Mutating a minibinder against the GTP pyrophosphokinase Rsh

The surface covered by the binder was a hydrophobic stretch of helices, bordered by loops and charged side chains, on the bacterial GTP pyrophosphokinase Rsh. The 66-residue minibinder lay across it with two helices joined by a loop.

Target sequence, possibly a single domain: MAQKEYQLGTFVKALAFAAAKHRNQRRKDAEASPYINHPIALADVLVNEGNVTDDVVLCAAILHDTIEDTKTTAEELKEQFGARVTSVVLEVTDDKSLDKEVRKQKQIEHAPHVSREAKLVKLADKICNLRDILASPPANWTPERKQRYFEWASNVVAGLRGAHPGLEAVFDGLFARRTELG

Starting binder: QSDDDDEDAEDLIEEAIKILKEIVKELEGGPPDEEEQLKQLKFVINVLRAMLEAFQEEIKRRRRAR

Every structure here, and every gain, loss or tie, was a computational estimate rather than a measurement. Each variant was compared with its parent, the best design up to that point.

1. Glu10→Tyr + Ile45→Tyr, one in each helix, ranked far lower than the starting binder, which remained the parent. Glu10 had formed a salt bridge with target Arg23, and Ile45 had nestled among target Phe11, Ala43, Asp44 and Val47. The variant could not be placed reliably, so lost charge and crowding were only possible explanations.

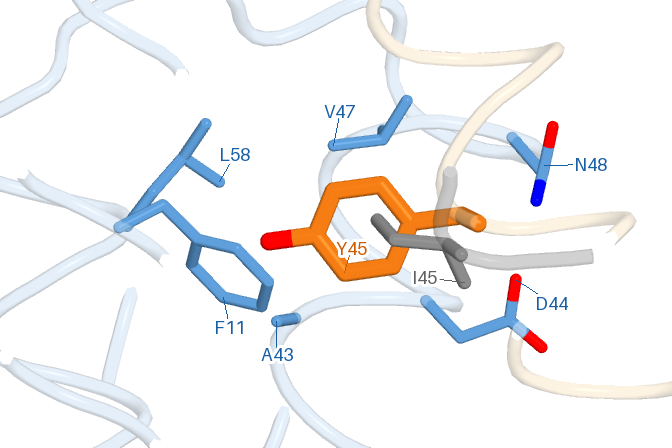
Ile45→Tyr near target Phe11, Ala43, Asp44 and Val47, with the old side chain gray, the new one orange and target residues blue. Throughout, dashed lines are the polar contacts of just the one model drawn; the text follows the consensus of the predictions, so the two can differ.

2. Gln37→Tyr, in the second helix, was predicted to bind more tightly and became the parent. Glutamine had only grazed target Gln7 and Thr53. Tyrosine lay against both, reached target Tyr6 and Leu8, and hydrogen-bonded to target Asp55. A broad ring with a polar tip apparently suited this mixed patch.

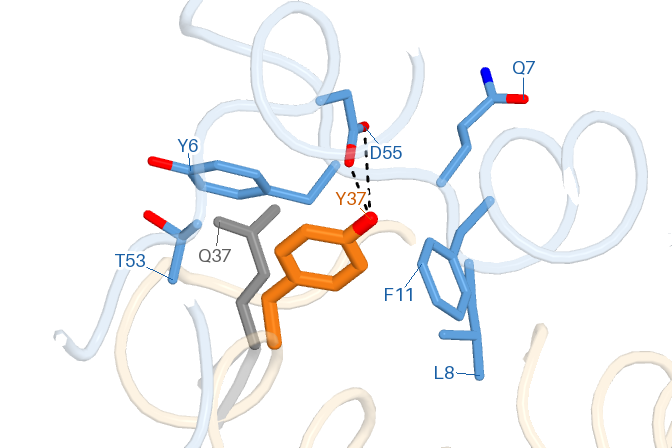
Gln37→Tyr with target Tyr6, Gln7, Leu8, Thr53 and Asp55.

3. Ala9→Met + Glu10→Asn, in the first helix, ranked higher, and both were carried forward. Methionine reached target Pro34, where alanine had made no lasting contact. Asparagine traded glutamate's salt bridge to target Arg26 for hydrogen bonds to that residue and the backbone of target Arg23. Either the added nonpolar contact or the new bonds could have helped.

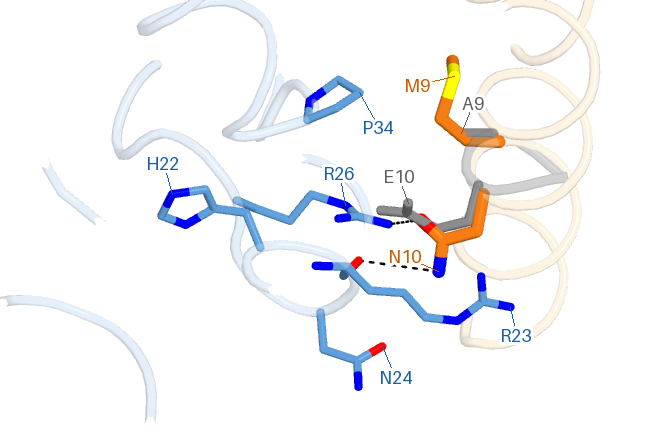
Ala9→Met + Glu10→Asn beside target Arg23, Arg26 and Pro34.

4. Glu34→Pro, early in the second helix, was computed to be unfavorable and was dropped. Glutamate had rested against target Tyr6 and hydrogen-bonded to target Thr53, whereas proline merely brushed Thr53. Binder Tyr37 also lost touch with target Tyr6, suggesting that this edge had loosened in this variant.

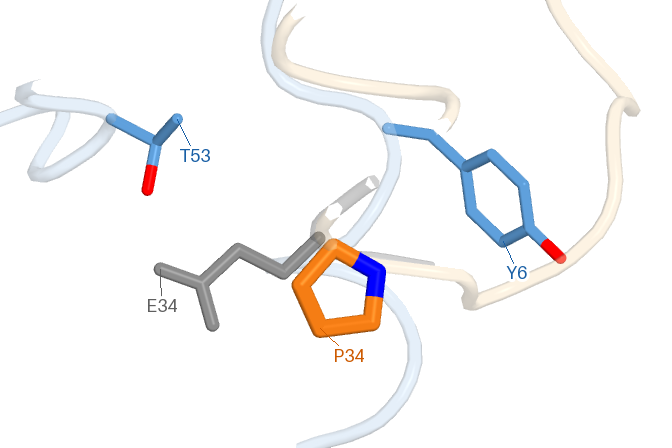
Glu34→Pro next to target Tyr6 and Thr53.

5. Tyr37→Asn was predicted to diminish binding, so tyrosine stayed. Asparagine hydrogen-bonded to target Gln7 but gave up the ring's contacts with target Tyr6, Leu8, Thr53 and Asp55. Like the original glutamine, an amide seemed unable to fill this patch.

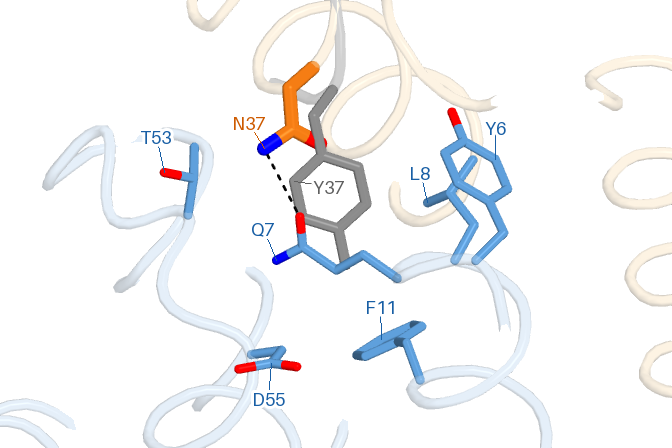
Tyr37→Asn among target Tyr6, Gln7, Leu8, Thr53 and Asp55.

6. Pro31→Ala + Leu48→Phe + Gln56→Glu was predicted to boost binding and became the parent. In the loop, Pro31 had skimmed target Glu5, while alanine, which has the backbone NH that proline lacks, formed a main-chain hydrogen bond with target Tyr6. Binder Gly29 paired similarly with target Leu8. In the second helix, Phe48 kept leucine's contacts with target Leu15 and Ile40 and added target Ile36, while Glu56 met target Pro34 and Asn37 as glutamine had. No single mutation could be credited.

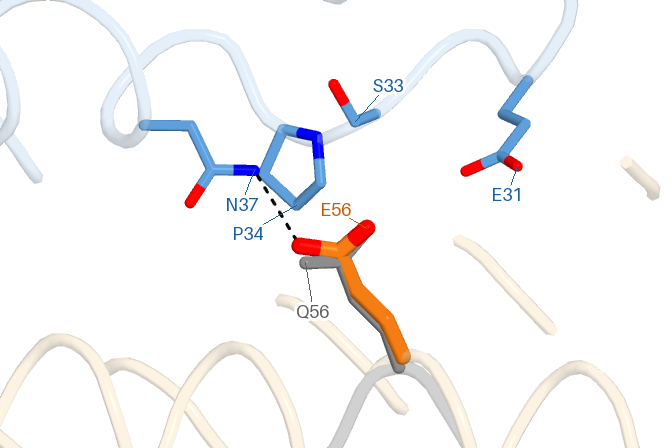
Gln56→Glu with target Glu31, Ser33, Pro34 and Asn37.

7. Asp33→Asn, in the loop, left the ranking essentially unchanged and was not kept. Both side chains only grazed target Tyr6, so the charge probably mattered little.

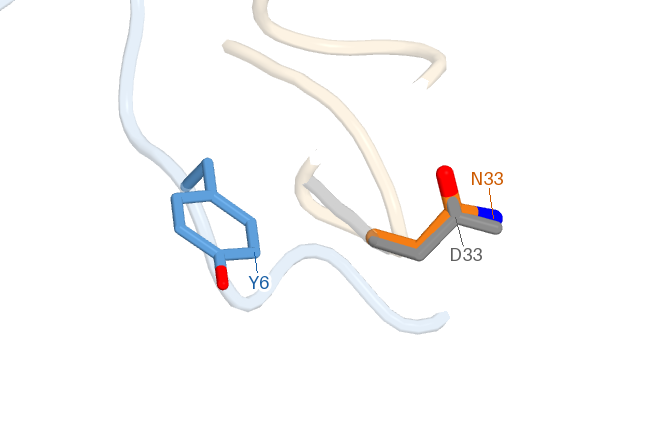
Asp33→Asn near target Tyr6.

8. Leu20→Tyr, in the first helix, was predicted to bind much more weakly and was discarded. Tyrosine still met target Val12, as leucine had, but binder Ile17 lost target Leu15, and binder Glu28 lost its salt bridge to target Lys4. The larger, more polar side chain may have fitted poorly here and shifted the helix.

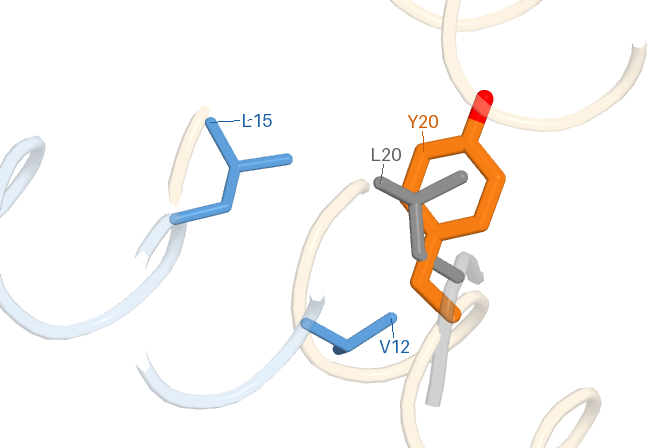
Leu20→Tyr beside target Val12 and Leu15.

9. Pro32→Thr, in the loop, was computed to be neutral, and the parent stood. Neither residue did more than brush the target's N-terminal segment. The main-chain bonds from binder Gly29 and Ala31 disappeared, but new bonds from binder Glu28 and Glu34 to target Gly9 and Tyr6 may have compensated.

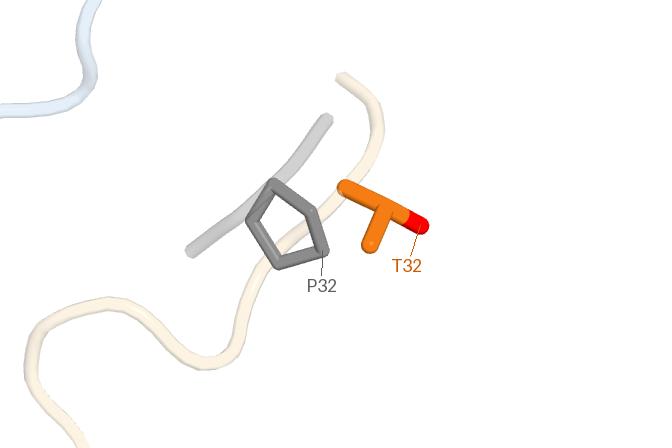
Pro32→Thr, with no target residue near enough to be drawn.

10. Asp6→Trp + Ile17→Ala + Tyr37→Ala ranked far lower and was set aside. In the first helix, tryptophan lay against target Arg26, Ser33 and Pro34 but lacked aspartate's salt bridge to Arg26. Ala17 retained target Ala16 while losing target Leu15 and Ala19. Ala37 touched only target Lys4, abandoning the tyrosine's patch. Lost packing was a plausible cause, although the mutations were not separated.

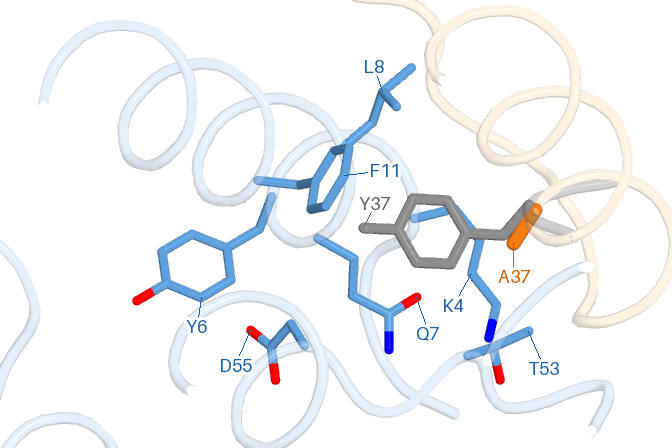
Tyr37→Ala with target Lys4, Tyr6, Gln7, Leu8, Thr53 and Asp55.

11. Gln1→Arg, at the binder's N-terminus, ranked level with the parent and was not adopted. Glutamine had no stable partner. Arginine touched target Ala32 but approached the like-charged target Arg26, effects that were perhaps small or offsetting.

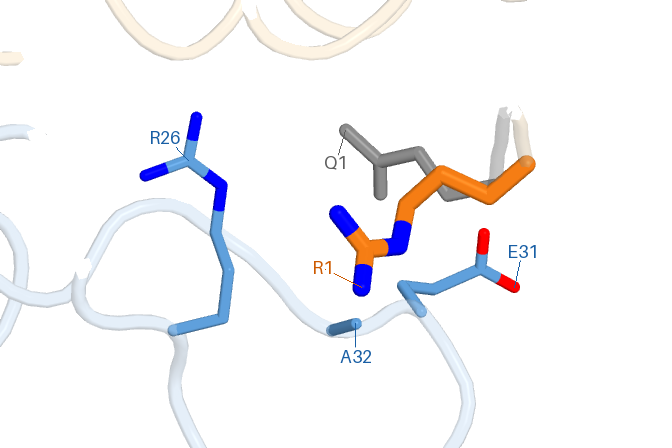
Gln1→Arg near target Arg26, Glu31 and Ala32.

12. Asp6→Arg made no appreciable difference to predicted binding, so aspartate stayed. The salt bridge and backbone hydrogen bond with target Arg26 gave way to neighboring positive charges. The contacts did not explain this tolerance, though exposed charges are often screened by water.

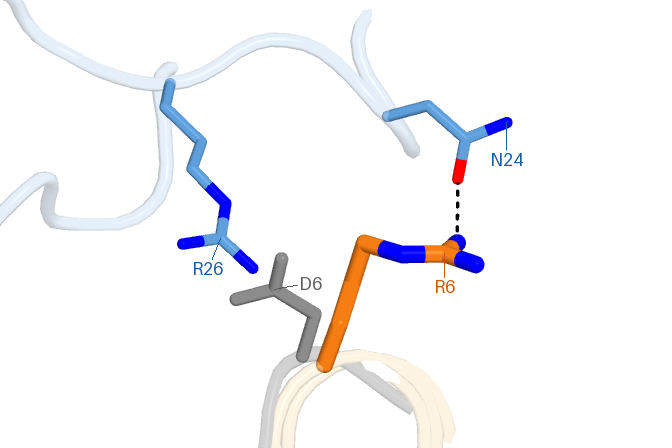
Asp6→Arg beside target Asn24 and Arg26.

13. Glu28→Leu + Leu41→Asn + Phe48→Ile was predicted to bind more weakly and was not retained. In the loop, Leu28 lost the salt bridge to target Lys4. In the second helix, Leu41 had sat among target Leu8, Phe11, Val47, Thr53 and Leu58, of which asparagine kept only Val47. Ile48 no longer reached target Ile36. A polar amide in that greasy pocket was a likely liability, but its effect was not isolated.

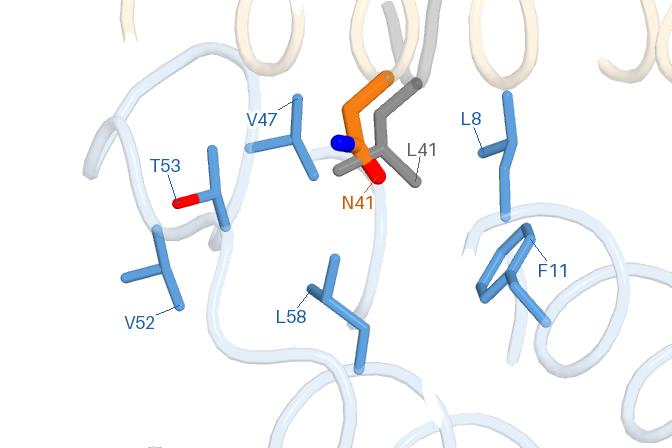
Leu41→Asn among target Leu8, Phe11, Val47, Thr53 and Leu58.

14. Phe48→Tyr + Glu56→Gln was computed to be unfavorable, leaving the parent in place. Tyrosine kept target Leu15 and Ile40 but lost target Ile36, and binder Leu52 slipped off target Ile36 and Asn37. Gln56 preserved glutamate's contacts. The hydroxyl may have suited this nonpolar site poorly, although the lost charge could also have contributed.

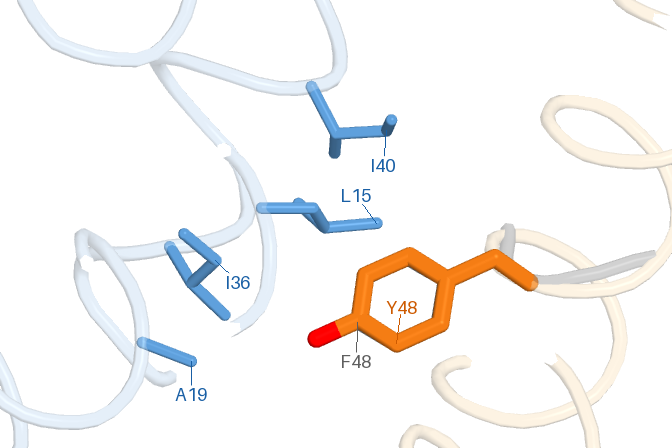
Phe48→Tyr with target Leu15, Ala19, Ile36 and Ile40.

15. Asp6→Arg + Glu34→Pro ranked about the same as the parent and was not kept. Arg6 lay against target Arg26 without the salt bridge, and Pro34 retained target Tyr6 while losing target Thr53. Proline had ranked lower on an earlier parent, and the contacts did not clearly explain the difference.

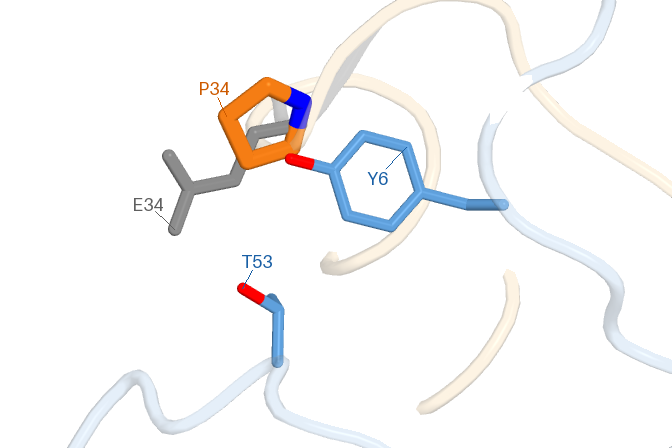
Glu34→Pro beside target Tyr6 and Thr53.

The best design was variant 6, carrying Ala9→Met + Glu10→Asn + Pro31→Ala + Gln37→Tyr + Leu48→Phe + Gln56→Glu. It ranked far higher than the start, and its interface was modelled with confidence.

Final binder: QSDDDDEDMNDLIEEAIKILKEIVKELEGGAPDEEEYLKQLKFVINVFRAMLEAFEEEIKRRRRAR

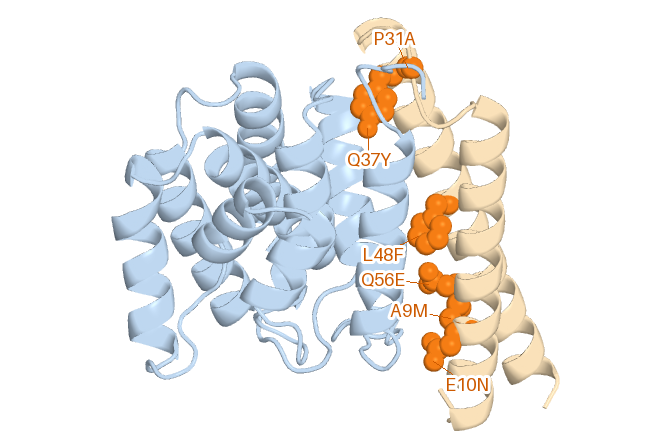
The final complex, with the target pale blue, the binder pale orange and side chains that differ from the start as orange spheres.

For this target, the predictions favored a nonpolar core: binder Ile17 and Leu20 against target Val12, Leu15 and Ala16; binder Leu41 and Ile45 around target Phe11 and Val47; and binder Phe48 across target Leu15, Ile36 and Ile40. Of these positions, only 20 was tested alone. The clearest preference was for tyrosine at binder position 37, spanning target Leu8 and Thr53 and bonding to target Asp55.

At the rim, the favored combinations placed binder Met9 on target Pro34, binder Asn10 near target Arg23 and Arg26, and the binder loop's backbone along the target's N-terminal segment. Binder positions 1, 6, 32 and 33 tolerated the substitutions tried singly. The predictions argued against tyrosine at position 20, small residues at 37 and, more tentatively, proline at 34 or smaller or more polar side chains in the core.